# Nanobody variants against the addiction module toxin RelE

A loop tryptophan was the most distinctive residue of this site on RelE, a bacterial addiction module toxin. The site also took in strand residues and a C-terminal helix that mixed acidic and hydrophobic side chains.

Target sequence: MLDFIYHTKFEKEIAALRRQFCNIDEAIKIFQRLCEVQFNTSSPQSIIAPAKLHRVKQSDIWTLWKIELAVPKSNLRPNQFPRLWFCVQGGRIAFLCIATHIDNYSDNGMADIALERATDIF

Starting nanobody: QVQLVESGGGVVQPGRSLRLSCAASGFISSIKVIGWYRQAPGKQRELVASISLKLGYISYADSVKGRFTISRDNSKNTMYLQMNSLKPEDTAVYYCATLVRVGSSLKTYWGQGTQVTVSS

Co-folded model of the target and the binder:
């Protein structure tokens, strides 16, 4: 059973996204269930498509990931799904930041933000 | 550069206590997270306890919750691990570690380690 931690700024970002994605909370719940298999501490299995899951940074003690977060029942194309940055350390997963294509984000800028937020938790 | 020096390890009987210390020196203003890790023979290094400095988030491994307490003294740049009710399974080399942001990278600095042996 993994322990999921939400960074406080991630919580603000997800709250703002509810106006764009009414099913965003369901998307998060589905993703957490996938994480229980993908990042299982005893018996991990690669069930998330490699094209959607990107290792952003590896350190000695945790790994920073980015994923295209599929939003159910949305009629969105994959390039319209929000991107979620999260960090995995053993049996703990921290959700750090989330952004959409409309937010005019850059991958390097969001990775820097995610790295800083990871050090608030881990 | 950050340097870390652990102390306080030793050989103790089950049920006893030890207090580990980690003194930090160098560019300590850049430290973001500080913690204790341990490695038993033949096992991977695992987190024991950590403190994030900005938000004060404290984490413990499940195996030590309620028995171990992490704390720090900012005036002395020293972190402590109080280990109570020690068990043979706590036998390991204990490492102090810090996480520092370097540009777009994160760098971990490790101490040399201090041996804790719990046996009758």

All structures and binding effects described here came from calculation, and none was measured. Residues are numbered sequentially along each chain, not by an antibody scheme.

In the starting model, the binder's CDR3 lay against target Trp62 and the helix, which CDR1 also met. CDR2 reached target Asp120, Ile121 and Arg92, while framework residues Tyr37 and Trp110 rested on target Ile61. Each variant was a single edit of the incumbent, the best design up to that point, and was ranked against it.

Variant 1. Y57T, in CDR2, left predicted binding about the same. The tyrosine had rested against target Ile5 and Ile121, whereas threonine only grazed Asp120. Binder Tyr37 gained a hydrogen bond to target Gln89, and binder Ser52 moved its hydrogen bond from the backbone of target Asp120 to that of Thr119. The ring appeared dispensable, but the starting design remained the incumbent.

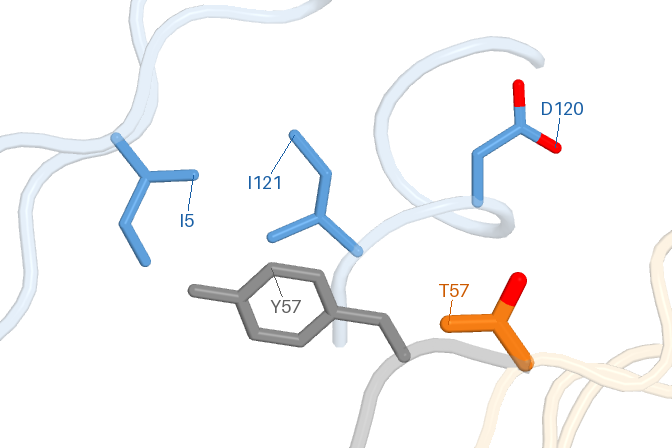
Y57T is shown with target Ile5, Asp120 and Ile121, with the old side chain gray, the new one orange and target residues blue. The close-ups each come from a single predicted structure, whose polar contacts are dashed; some don't hold up in repeat predictions, and the text doesn't count them.

Variant 2. L55N, in CDR2, was disfavored by the calculation. Leucine had lain against target Asp120, and with asparagine the binder could not be placed reliably. Nonpolar contact may have mattered here, even beside an acidic residue.

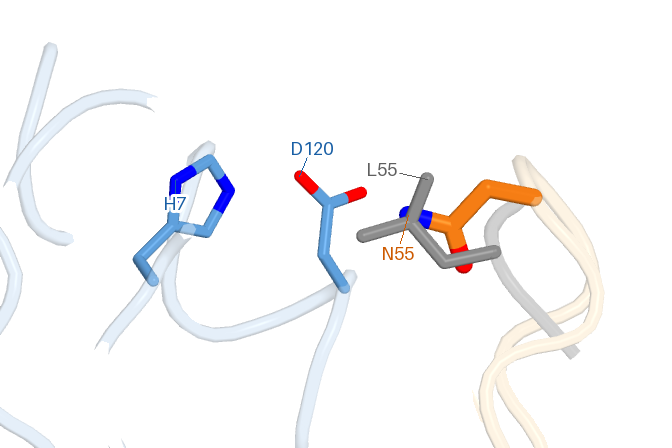
L55N is shown with target His7 and Asp120.

Variant 3. S52L, in CDR2, had an essentially neutral predicted effect and was not kept. Serine had hydrogen-bonded to the backbone of target Asp120 and touched Ile121; leucine met target Arg92 and Phe122 in a shifted pose. Binder Lys32 lost its salt bridge to target Glu116 but reached Phe122, and binder Val33 met target Gln89. Gains and losses seemed to cancel.

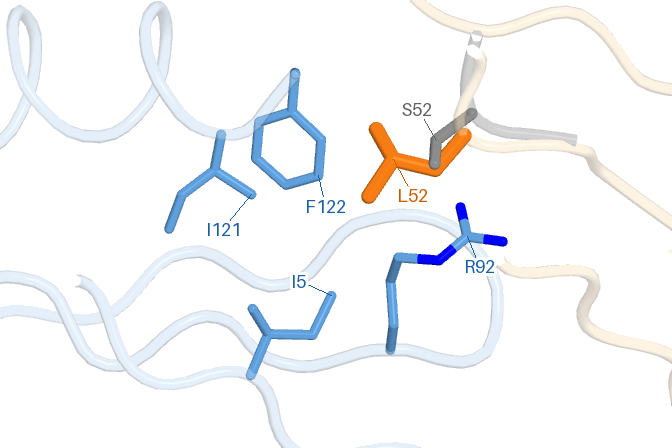
S52L is shown with target Ile5, Arg92, Ile121 and Phe122, with the old binder laid onto the new pose.

Variant 4. With T108K, in CDR3, predicted binding was weaker. Threonine had sat against target Asp60, and the variant had no dependable binding mode. Lysine might have been expected to pair with that aspartate, so the result suggested that fit mattered more here than opposite charge.

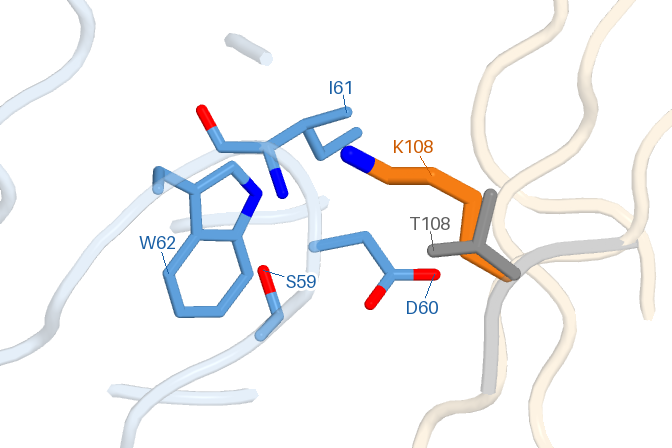
T108K is laid onto the earlier design's pose, beside target Ser59, Asp60, Ile61 and Trp62.

Variant 5. K32H, in CDR1, was computed to be unfavorable. Lysine had formed a salt bridge with target Glu116 and leaned on Thr119, while histidine left the complex uncertain. Shorter and mostly uncharged at neutral pH, histidine probably could not replace that ionic link to the helix.

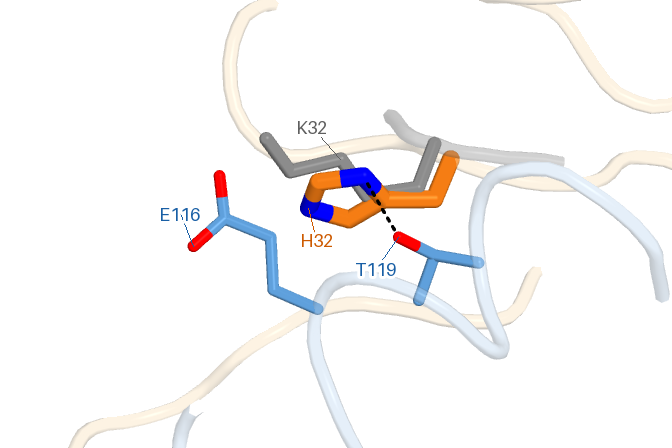
K32H is shown with target Glu116 and Thr119.

Variant 6. The modelled interaction got weaker with Y57W, in CDR2. Tyrosine had contacted target Ile5 and Ile121, but no trustworthy arrangement emerged for tryptophan. Since the smaller threonine had been tolerated, excess bulk was a likelier cause than the loss of tyrosine itself.

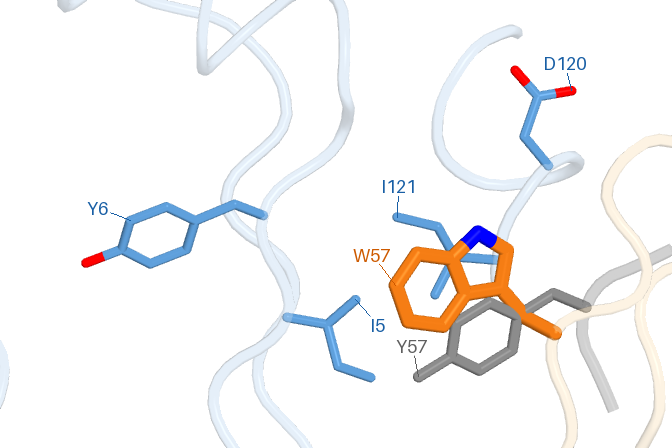
Y57W is shown with target Ile5, Tyr6, Asp120 and Ile121.

Variant 7. T108I, in CDR3, had a negative predicted effect. Threonine's contact with target Asp60 gave way to an unsettled model. Isoleucine keeps threonine's branching but is larger and lacks the hydroxyl. Together with the lysine result, this pointed to a preference for a small polar side chain.

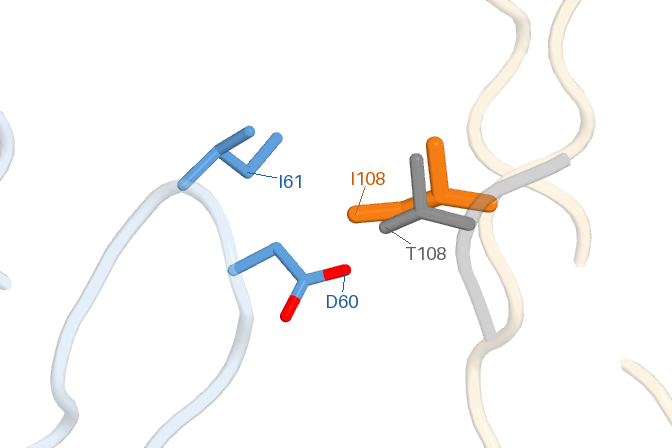
T108I is shown with target Asp60 and Ile61.

Variant 8. With V100L, in CDR3, predicted binding was stronger. Valine had made no consistent target contact, and leucine only brushed target Thr119, so the benefit was probably indirect. Binder Lys32 gained a hydrogen bond to target Thr119 and a salt bridge to Asp120, which binder Val33 now also touched. Meanwhile binder Ser52 and Tyr57 lost their packing against target Ile121, and Tyr57 also left target Ile5. This variant became the incumbent.

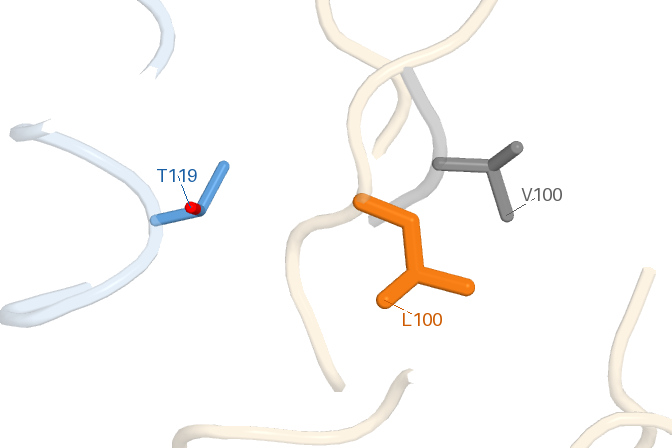
V100L is shown with target Thr119.

Variant 9. R101N, in CDR3, was strongly disfavored by the calculation. Arginine had formed salt bridges with target Asp112 and Glu116 while lying against Leu115. With asparagine, the binder's position was unresolved. A short, neutral amide presumably could not span acidic residues a helical turn apart.

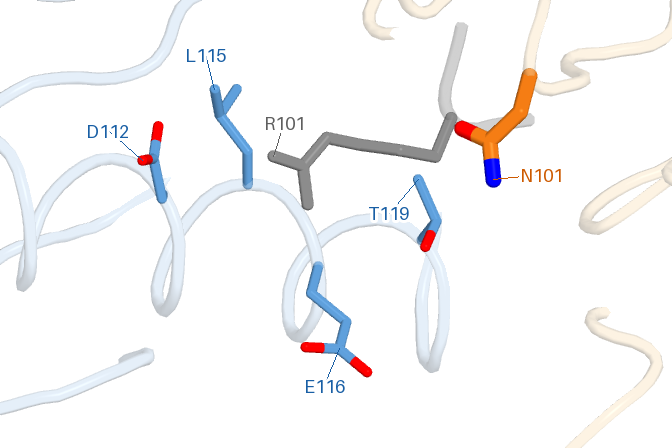
R101N is shown with target Asp112, Leu115, Glu116 and Thr119.

Variant 10. K32H, the CDR1 edit now made alongside Leu100, had a large negative predicted effect. In this incumbent, lysine paired with target Glu116 and Asp120 and hydrogen-bonded to Thr119. Histidine again gave no reliable complex. The heavier penalty was consistent with lysine having taken on more of the interface.

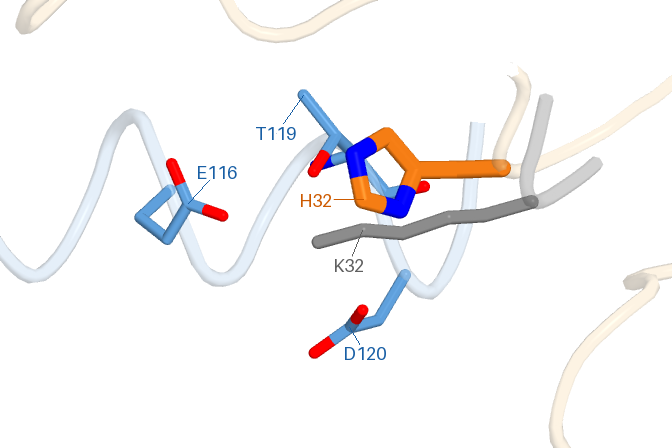
K32H is laid onto the earlier design's pose, beside target Glu116, Thr119 and Asp120.

Variant 11. S50W, in CDR2, was computed to be unfavorable. The incumbent's serine hydrogen-bonded to target Arg92. Tryptophan instead pressed against Arg92 and Ile5 of the target, and binder Lys54 gained contact with target Asp120. The added packing apparently did not make up for replacing a small hydrogen-bonding residue.

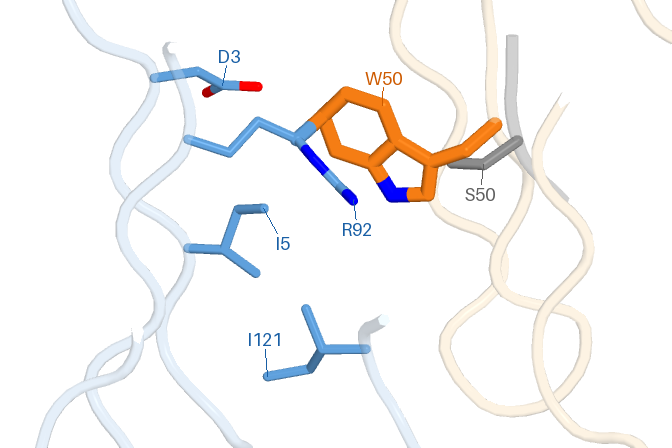
S50W is shown with target Asp3, Ile5, Arg92 and Ile121.

Variant 12. Predicted binding was much weaker with T108M, in CDR3. Threonine had only skimmed the target from Ser59 to Trp62, and the methionine variant could not be positioned with confidence. Such light contacts did not explain the size of the loss, although methionine, like lysine and isoleucine, may have crowded the loop.

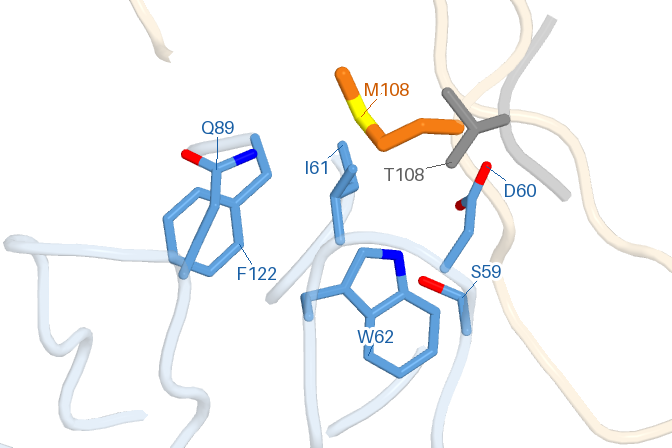
T108M is laid onto the earlier design's pose, beside target Ser59 to Trp62, Gln89 and Phe122.

Variant 13. R101H, in CDR3, made the modelled interaction much weaker. Arginine's salt bridges to target Asp112 and Glu116 were replaced by no well-defined arrangement. Histidine can donate a hydrogen bond, but it probably lacked the reach and steady charge for this acidic patch.

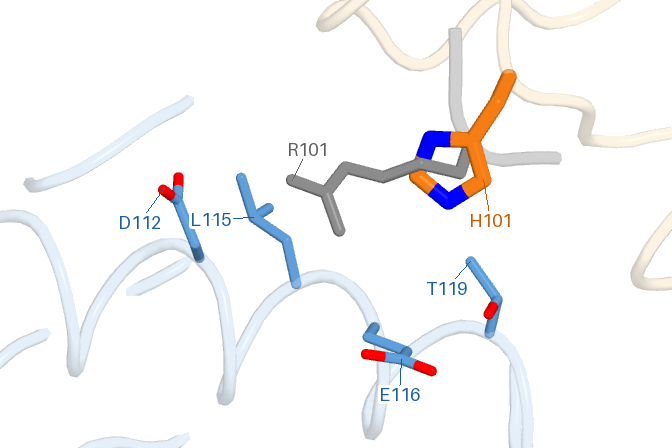
R101H is shown with target Asp112, Leu115, Glu116 and Thr119.

Variant 14. R101Y, in CDR3, was computed to be highly unfavorable. Where arginine had engaged target Asp112, Leu115 and Glu116, tyrosine yielded no credible placement. A long side chain with a polar tip was apparently not enough, which strengthened the case for positive charge.

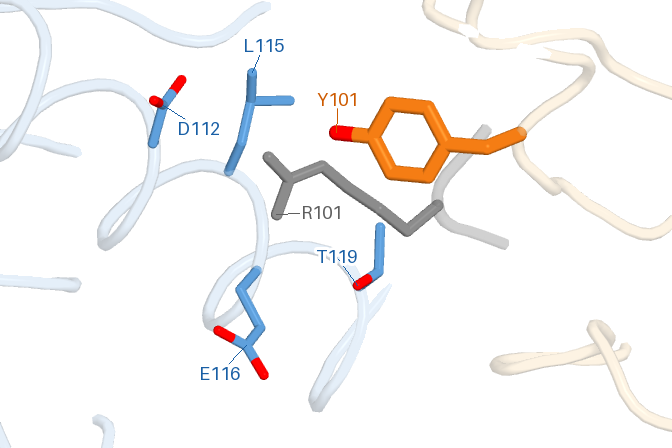
R101Y is shown with target Asp112, Leu115, Glu116 and Thr119.

Variant 15. For S50Y, in CDR2, the predicted effect was strongly negative. Serine had hydrogen-bonded to target Arg92, and tyrosine left the binding geometry in doubt. Both aromatic replacements suggested limited room here, though the contacts did not show why tyrosine fared worse than tryptophan.

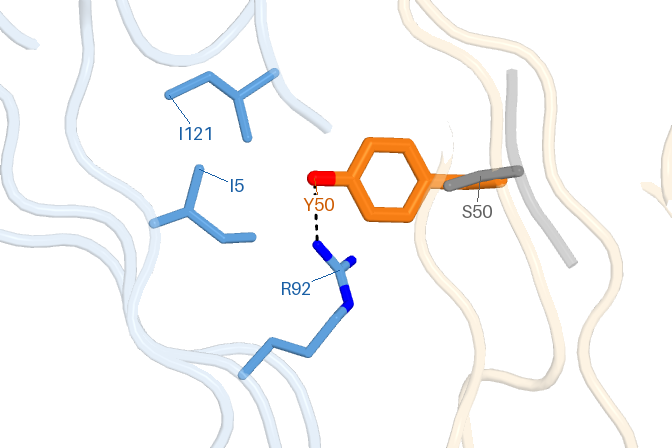
S50Y is shown with target Ile5, Arg92 and Ile121.

Variant 16. L106V, in CDR3, was favored by the calculation. Valine kept leucine's hydrophobic contacts with target Trp62 and Leu115. Nearby, binder Leu99 gained contact with target Thr119, and binder Ser105 formed a hydrogen bond to target Lys57. The shorter side chain may have let the loop settle closer. The edit joined V100L in the incumbent.

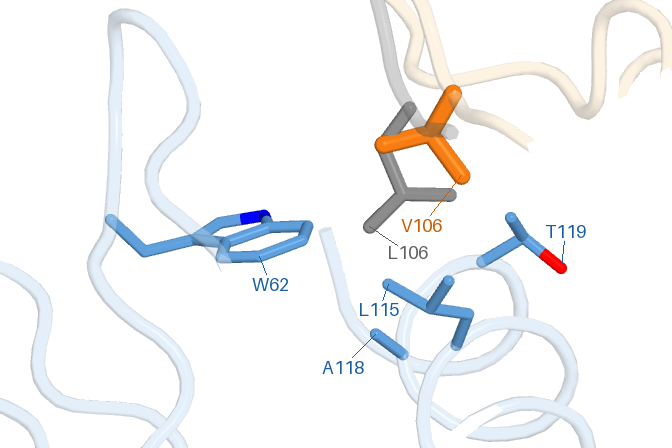
L106V is shown with target Trp62, Leu115, Ala118 and Thr119.

Variant 17. R101N, repeated in the CDR3 that now carried Val106, made predicted binding far weaker. Arginine had formed salt bridges to target Asp112 and Glu116, hydrogen-bonded to the Asp112 backbone and lain against Thr119. Asparagine made only glancing contact with Thr119, and binder Lys32 lost its salt bridge to target Asp120. Binder Ser52 and Tyr57 returned to target Ile121, which evidently did not compensate.

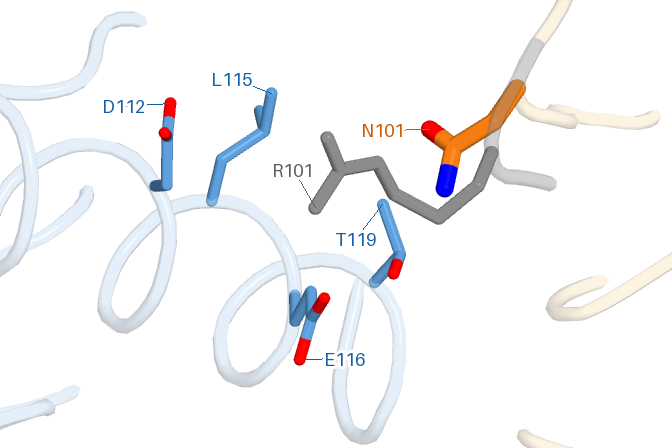
R101N is shown with target Asp112, Leu115, Glu116 and Thr119.

Variant 18. The modelled interaction got stronger with S105D, in CDR3. Serine had hydrogen-bonded to target Lys57, whereas aspartate lay against that lysine and formed a salt bridge with it. Adding complementary charge to an existing polar contact was the likely benefit, and the edit was kept.

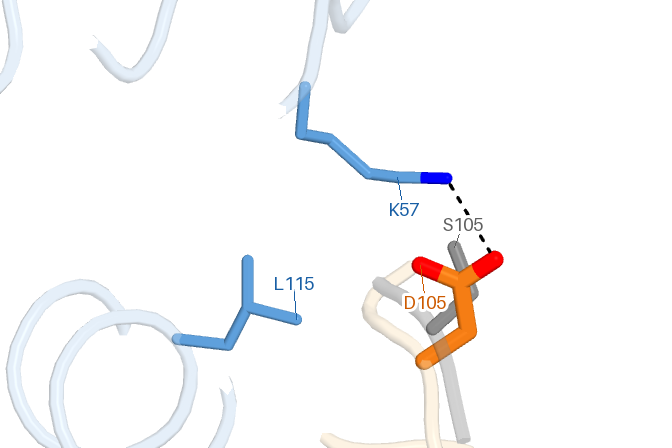
S105D is shown with target Lys57 and Leu115.

The best design overall was variant 18, which combined V100L, S105D and L106V. Its predicted binding was far stronger than that of the start, and its interface was modelled with moderate confidence.

Final nanobody: QVQLVESGGGVVQPGRSLRLSCAASGFISSIKVIGWYRQAPGKQRELVASISLKLGYISYADSVKGRFTISRDNSKNTMYLQMNSLKPEDTAVYYCATLLRVGSDVKTYWGQGTQVTVSS

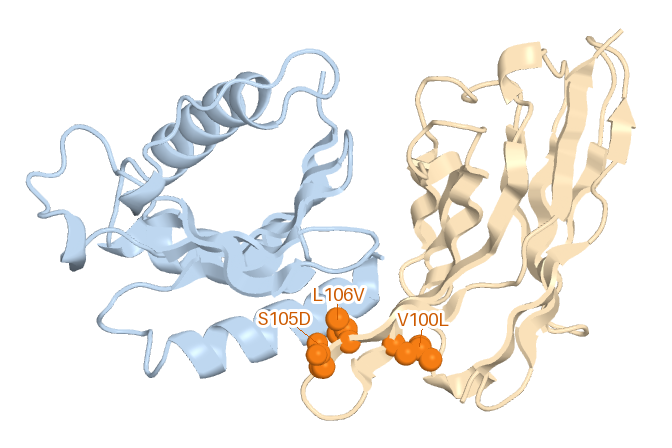
The whole final complex is shown with the target pale blue, the binder pale orange and the side chains that differ from the start as orange spheres.

Above all, the predictions favored long, positively charged side chains facing the target's acidic helix. Binder Arg101 paired with target Asp112 and Glu116, and binder Lys32 with target Glu116 and Asp120. Every replacement tried at these positions weakened predicted binding. Opposite target Lys57, the preference was for an acidic residue, aspartate at binder position 105.

Around target Trp62, the favored design used aliphatic side chains: binder Leu99 and a compact valine at 106. Leucine was preferred to valine at binder position 100, despite little direct contact. Binder Val33 covered target Asp120 to Phe122, Tyr37 and Trp110 met target Ile61, and Leu47 lay against target Arg92, although these binder residues, like Leu99, were never varied.

The calculations also favored keeping small hydroxyl-bearing residues at binder positions 108 and 50: threonine, which hydrogen-bonded to target Asp60 in the final model, and serine near target Arg92. Leucine at binder position 52 and threonine at 57 were tolerated in the starting design without gain. On the binder, the predictions argued against larger residues at 108, aromatic rings at 50, tryptophan at 57, asparagine at 55 and, most consistently, giving up the positive charge at 32 or 101.